# Side-chain replacements in a nanobody against a response regulator receiver domain

The target was a response regulator receiver domain-containing protein from Alphaproteobacteria.

Target sequence: MKQQLVSIVEDDRFFRESMERLLRSLGYKVHAFPSASQFLSSPHLGETACLIADVNMPGMTGLALYKQLVDTGRRIPTILVTAFPNDIDRARALADGVVLYLAKPVDHSTLTQCLSEILAP

Starting nanobody, numbered sequentially rather than by an antibody scheme: EVQLVESGGGLVQPGGSLRLSCAASGSISRVLTKAWYRQAPGKGRELVAGILRLGTTNYADSVKGRFTISRDNAKNTLYLQMNSLRPEDTAVYYCAFWMYDESAGNWTFYWGQGTLVTVSS

Predicted structure:
Amino acid sequence: MKQQLVSIVEDDRFFRESMERLLRSLGYKVHAFPSASQFLSSPHLGETACLIADVNMPGMTGLALYKQLVDTGRRIPTILVTAFPNDIDRARALADGVVLYLAKPVDHSTLTQCLSEILAP
Amino acid sequence: EVQLVESGGGLVQPGGSLRLSCAASGSISRVLTKAWYRQAPGKGRELVAGILRLGTTNYADSVKGRFTISRDNAKNTLYLQMNSLRPEDTAVYYCAFWMYDESAGNWTFYWGQGTLVTVSS
């Protein structure tokens, strides 16, 4: 089976590293980035099969990151996560094609199921 | 190539019901999300309801409890049951599939032509 790349964009180091460990334990290839800018500059951007991005980050937000990806023709299945869920932002994200908008803390079994839905052959 | 054809729109009185259908034909590949969007005159497009490949559903807050999304995978048909219709539900309703386009190597939204729903006395 091909090992699919999940990219993580999260500015909080502890949450970023925790997510990275979880996803690798589930068998995914993982690249983790502390900012949207670093993700967008990555030479592996085009290999990303699924993006998990925090909404609330300094500089470019997860919503802005997703919009930029769409605007440049890079339609990556994207899960947005946030500590501060908001009905207006949720409606906007889903209207723009974000796959899921999840409140932190993200339950591990929920994330595993969602990734299975996105990445299963 | 994929074609999505909506049907079931029309004029209905407030409190009434309609059932929309979306028939998909052509080269249907891996579908991540099937969804209903709507666009009222002078407004942006909004998600009404979506269903992921394994059955997870999302609803706009404005329609929750009144609308039900469903599908028949064997017939490649998506449905929207709309109950307790209100004048603010007046819009063109669009079917959308987010599918993997193997020739482009990318995920692509495919849209139907839309079906008009008018809720008016």

All structures and effects on binding described here were computed, and none was checked by experiment.

## N106E

Replacing N106 with glutamate in the nanobody's CDR3 reduced predicted binding. The asparagine had formed a hydrogen bond to the backbone of target G73. Glutamate cannot donate such a bond, which may have mattered in this setting, but the variant had no reliable modeled position in which to check. The starting nanobody remained the reference, the best design so far and the basis for the next.

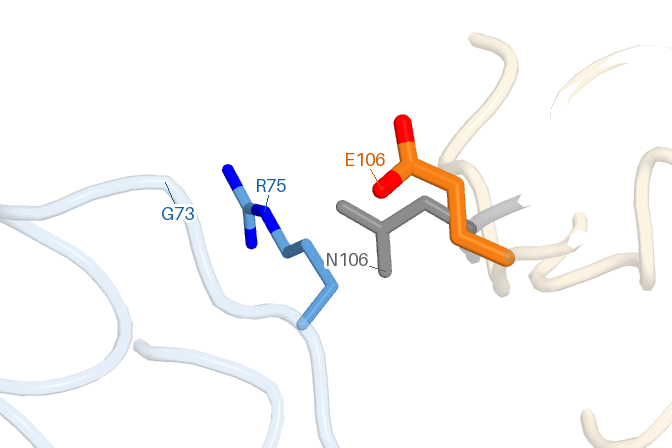
N106E near target G73 and R75, with the old side chain in gray, the new one in orange and target residues in blue. The close-ups each come from a single predicted structure, whose polar contacts are dashed; only those that persist from model to model count as bonds in the text.

## L32K, L54N and F109D

Predicted affinity fell when L32K, L54N and F109D were combined, one in each CDR. Nanobody L32 had rested against target P77 and I118, and F109 against target G97. Nanobody L54 had lain against target E117 and hydrogen-bonded to it through the backbone. Putting polar or charged groups at all these sites probably removed useful nonpolar surface, although the complex was too uncertain to show it. The reference was retained.

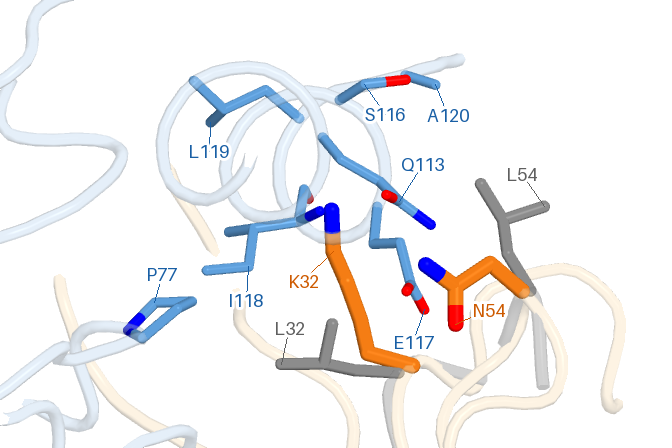
L32K and L54N overlaid on the reference pose, near target P77, E117 and I118.

## L52F and W98K

The design with L52F in CDR2 and W98K in CDR3 was a poorer predicted binder and was set aside. Nanobody L52 had contacted target V99, L100 and E117, while W98 had contacted target R75 and V99. A lysine near that arginine could have been repelled, but without a dependable model neither replacement could be singled out.

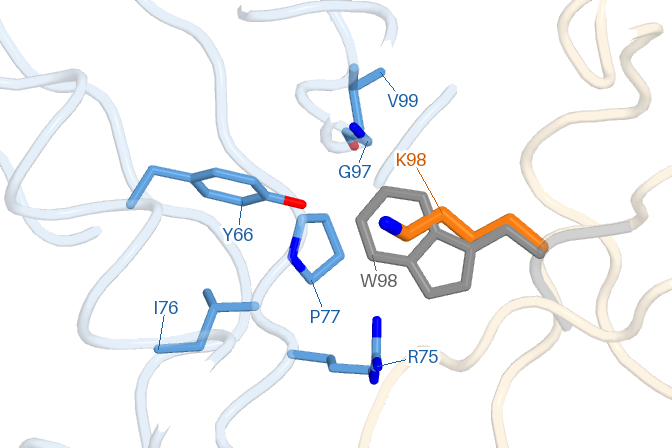
W98K overlaid on the reference pose, near target R75, G97 and V99.

## N58I

Predicted affinity rose with the single CDR2 replacement N58I. The asparagine had hydrogen-bonded to target R90, whereas the isoleucine settled against L100 on a target strand. Nanobody W98 also gained contact with target G97. With target L94 and L100 nearby, a branched hydrocarbon apparently offered more than an amide, whose hydrogen bond must compete with water. This design became the reference.

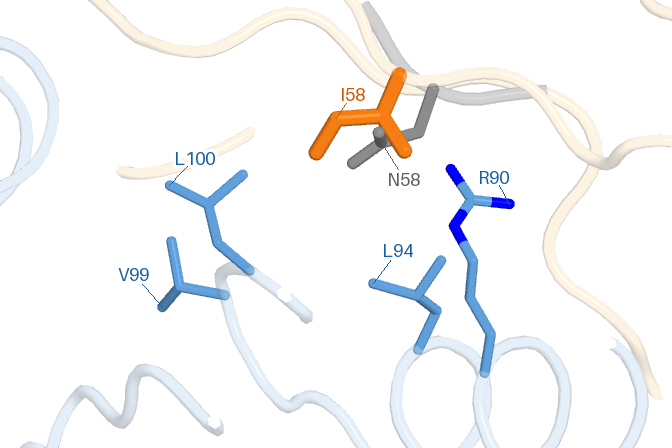
N58I among target R90, L94, V99 and L100.

## L52I, R53K and G55S

Together, the CDR2 replacements L52I, R53K and G55S greatly reduced predicted binding. Nanobody L52 had contacted target V99 and E117, and G55 had only grazed E117. Nanobody R53 had hydrogen-bonded to the backbone of target S116 and A120, and through its own backbone to E117.

Lysine keeps arginine's charge but offers a different hydrogen-bonding geometry, while isoleucine and serine can restrict a loop more than leucine and glycine. Any of these effects might have contributed, since no clear binding arrangement emerged. The N58I design remained the reference.

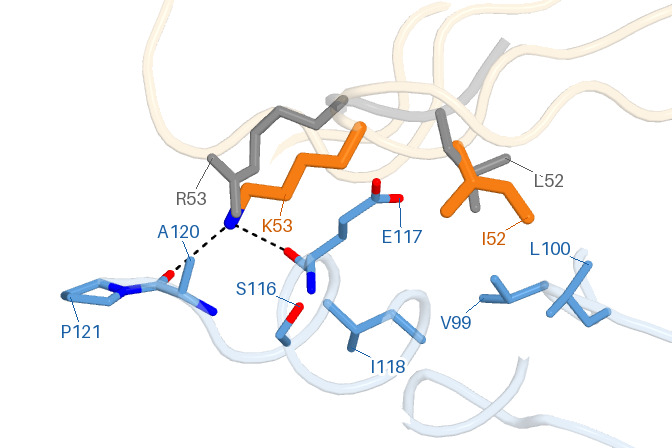
R53K and L52I near target V99, L100, S116, E117 and A120.

## L54F and W98Y

Combining L54F in CDR2 with W98Y in CDR3 gave a much better predicted binder. Nanobody F54 preserved the leucine's contacts with target S116 and E117, including the backbone hydrogen bond, and extended to A120. At nanobody position 98, tryptophan had lain against target G97, whereas tyrosine met V99.

The broader residue at 54 may have covered more of the helix end, and the smaller ring at 98 may have fitted the valine better. Their contributions could not be separated, and both passed into the new reference.

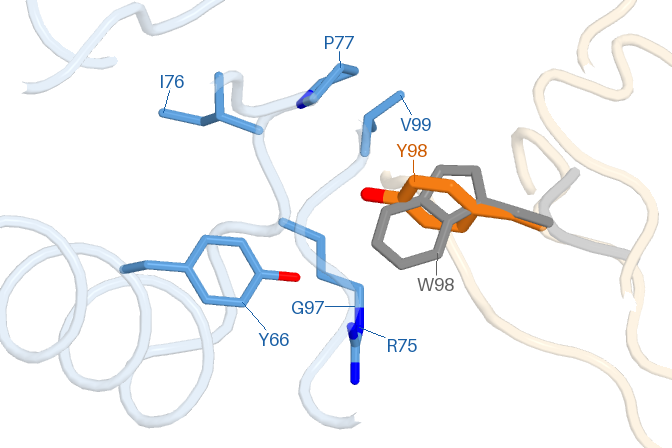
W98Y near target P77, G97 and V99.

## T33I, L52F, R53S and F109W

Predicted binding was improved by T33I in CDR1, L52F and R53S in CDR2, and F109W in CDR3. Nanobody I33 made fuller contact with target V99 than threonine had, and F52 lay against target V99 and L100, where leucine had by then contacted E117. Nanobody S53 gave up the arginine's hydrogen bonds to the backbone of target A120 and P121, but bonded to E117 through its hydroxyl. W109 lost the phenylalanine's contact with target R75, kept that with G97 and added a hydrogen bond to the G97 backbone.

Neighboring residues also adjusted. Nanobody R30 bonded to the backbone of target E117, and L32 exchanged target P77 for E117. F54 moved from target S116 toward Q113 and lost its backbone bond to E117.

Better coverage of the hydrophobic V99 and L100 patch was a plausible source of the gain. The result also showed that L52F, previously rejected alongside W98K, could belong to a favorable combination. All four replacements entered the reference.

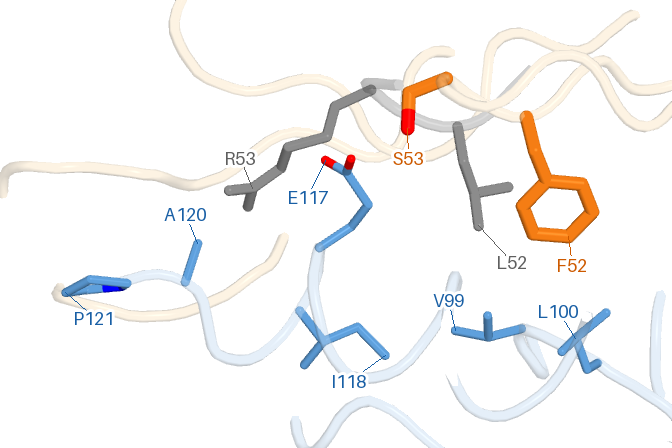
R53S and L52F near target V99, L100, E117 and A120.

## L32F, F52S and W107G

Predicted affinity fell sharply with L32F, F52S and W107G. Nanobody L32 had fitted against target V99, E117 and I118, and F52 against V99 and L100. In CDR3, W107 had covered target P77 and I118 and hydrogen-bonded to the I118 backbone. Removing the rings at 52 and 107 probably left nonpolar target surface uncovered, and phenylalanine at 32 may have been too bulky. The variant could not be placed reliably and was discarded.

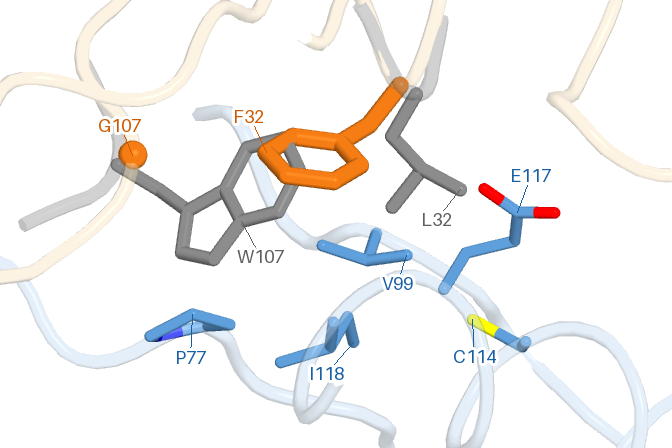
L32F and W107G overlaid on the reference pose, near target P77, V99, E117 and I118.

## I33L, F54Y, N106Y and W109Y

The design carrying I33L, F54Y, N106Y and W109Y was a far poorer predicted binder. In the reference, nanobody I33 had contacted target V99, F54 had contacted Q113 and C114, and N106 had contacted R75. W109 had both touched and hydrogen-bonded to target G97. Several of these replacements were chemically conservative, yet the modeled complex lost its definition. The old contacts did not reveal which was responsible, and none was kept.

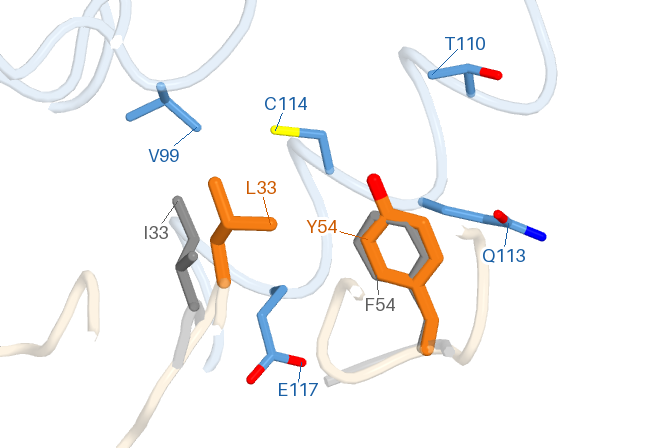
F54Y and I33L near target V99, Q113, C114 and E117.

## F54A and Y98N

Predicted binding was strongly reduced by F54A with Y98N. Nanobody F54 had covered target Q113 and C114, but alanine offered only a backbone hydrogen bond to E117. Y98 had rested on target P77 and V99, whereas asparagine scarcely reached V99.

The nanobody shifted, bringing its F52 against target Q113 and C114. Its Y37 traded a hydrogen bond to the target L94 backbone for simple contact, R30 lost its bond to E117, and I33 left V99. This suggested that one or both of the removed rings had helped to position the whole interface. The reference stayed as it was.

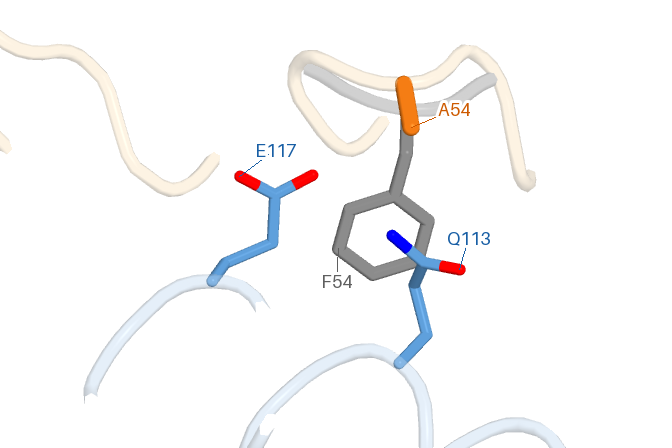
F54A near target Q113 and E117, with the previous nanobody overlaid on the new pose.

## Y59D and W107E

With Y59D in CDR2 and W107E in CDR3, predicted affinity dropped steeply. Nanobody Y59 had bonded to target R90 through its backbone, which aspartate could in principle also do. Glutamate, however, could reproduce neither the broad contact of W107 with target P77 and I118 nor its hydrogen bond to the I118 backbone. Loss of the tryptophan was therefore a likely cause, though it was not isolated and no trustworthy complex was obtained. The design was dropped.

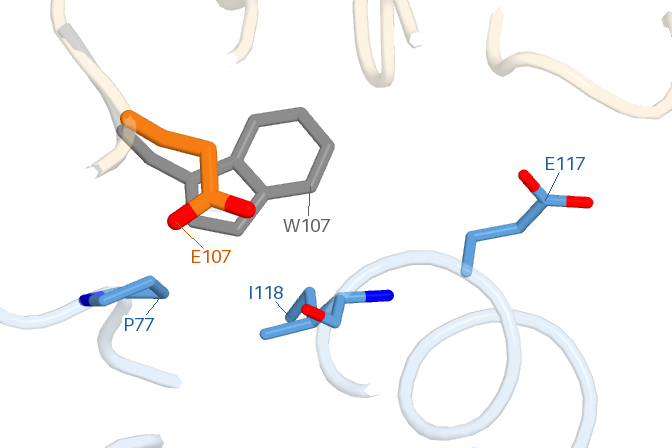
W107E overlaid on the reference pose, near target P77, E117 and I118.

## T56L, Y59F and N106E

The replacements T56L and Y59F in CDR2, with N106E in CDR3, raised predicted affinity. Nanobody T56 had made no consistent contact, and leucine only brushed target L100 and T110. F59 preserved the backbone hydrogen bond to target R90. E106 lay against target R75, as asparagine had, and added a salt bridge to it. Nanobody R30 also gained a bond to the backbone of target I118.

The salt bridge was an attractive explanation, although the replacements were not tested separately here. N106E alone had lowered predicted binding in the starting nanobody, where the asparagine bonded to target G73, so its effect may have depended on the surrounding interface. This design became the reference.

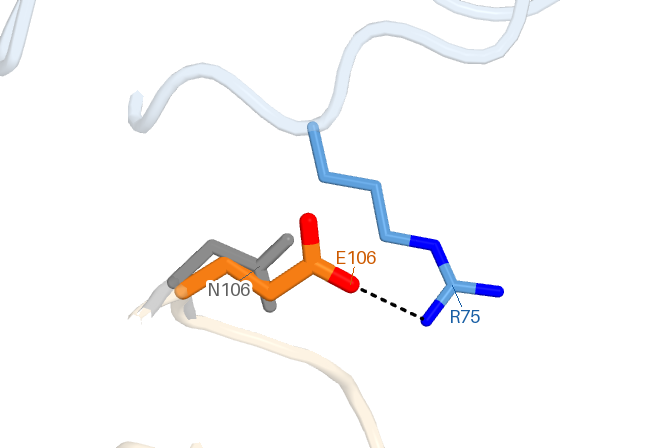
N106E beside target R75.

## R30H, Y98V and W109N

A large fall in predicted affinity followed R30H in CDR1 with Y98V and W109N in CDR3. Nanobody R30 had hydrogen-bonded to the backbone of target E117, I118 and A120, while the shorter histidine touched and bonded to E117 alone. V98 still met target V99, but with a smaller side chain. N109 exchanged the tryptophan's contact with target G97 for hydrogen bonds to the backbone of L94 and V98, and nanobody Y100 reached target P121.

The new contacts apparently could not make up for the lost aromatic surface and the arginine's hold on the helix end. The reference was kept.

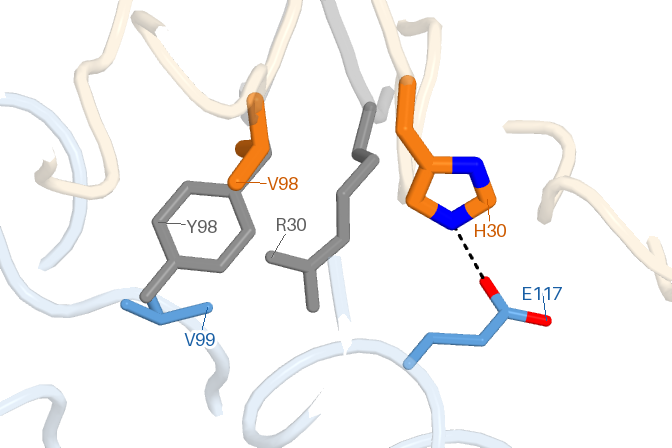
R30H and Y98V near target V99 and E117, with the previous nanobody overlaid on the new pose.

## F52L, S53V, F54D and Y98F

Combining F52L, S53V, F54D and Y98F produced a much poorer predicted binder, which was not carried forward. Nanobody F52 had contacted target V99 and L100, S53 had hydrogen-bonded to E117, F54 had covered Q113 and C114, and Y98 had met V99. Valine removed the hydroxyl at 53, and aspartate at 54 put a negative charge near target E117. Both were plausible liabilities, but the variant's placement was too doubtful to confirm either.

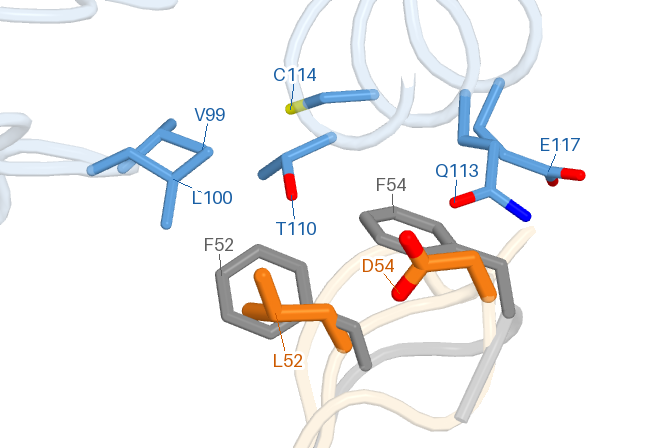
F54D and F52L overlaid on the reference pose, near target V99, L100, Q113, C114 and E117.

## I33L, M99K and T108L

Predicted binding was essentially unchanged by I33L in CDR1 with M99K and T108L in CDR3. Nanobody L33 touched target V99 more lightly than isoleucine had, and neither residue at nanobody position 99 made a lasting contact. L108 stayed against target R75 but lacked the threonine's hydrogen bond.

Nanobody W107 gained contact with target E117, while R30 lost its bonds to E117 and I118, and I58 lost contact with L94. These changes may have been minor or may have offset one another. The reference was retained.

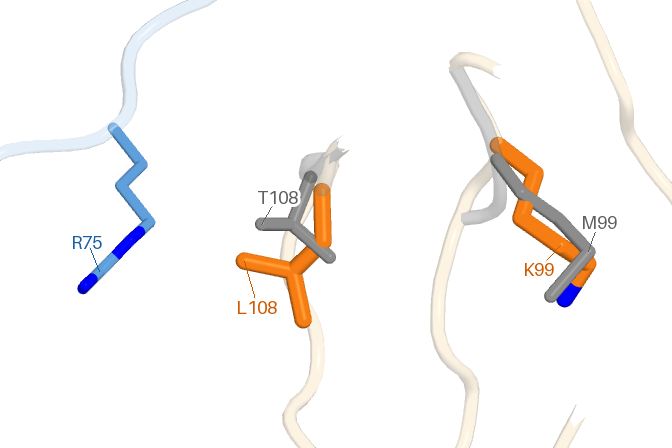
T108L and M99K, with target R75.

## The final design

The best design was the reference established by T56L, Y59F and N106E, which also carried T33I, L52F, R53S, L54F, N58I, W98Y and F109W. It was a far better predicted binder than the starting nanobody, and its interface was modeled with confidence.

Final sequence: EVQLVESGGGLVQPGGSLRLSCAASGSISRVLIKAWYRQAPGKGRELVAGIFSFGLTIFADSVKGRFTISRDNAKNTLYLQMNSLRPEDTAVYYCAFYMYDESAGEWTWYWGQGTLVTVSS

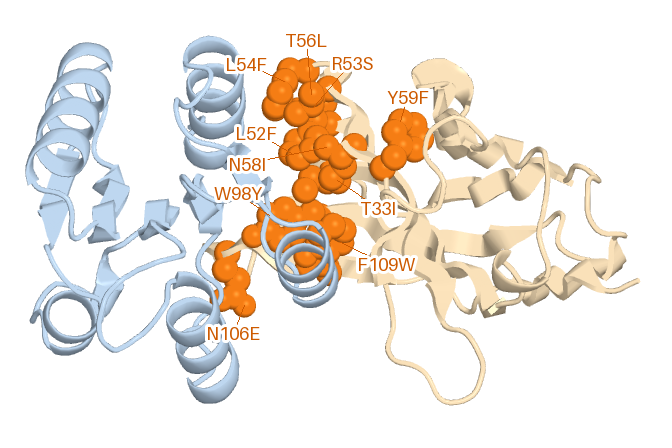
The final complex, with the target in pale blue, the nanobody in pale orange and side chains that differ from the start as orange spheres.

## What the predictions favored

The predictions favored hydrophobic coverage of the target around V99, supplied by nanobody L32, I33, F52 and Y98. Isoleucine at 58, beside target L94 and L100, was the only gain traced to a single replacement, and it joined framework Y37 and L47 around L94. Large aromatic residues extended the interface, with nanobody F54 on target Q113 and C114, W107 on P77 and I118, and W109 on G97.

Polar residues were favored where they had specific partners. Nanobody R30 reached the target backbone at E117, I118 and A120, S53 offered a hydroxyl to E117, and E106 paired with R75 once the rest of the interface had changed. Like charges remained between nanobody D61 and target D87, and between nanobody K64 and target R90, but replacements there were not explored.

The predictions disfavored combinations that put small or charged residues in place of the aromatic rings at nanobody positions 52, 54, 98, 107 and 109, although no one of these losses was tested alone. Even conservative replacements in combination could lower predicted affinity, so each is best judged within the interface that surrounds it.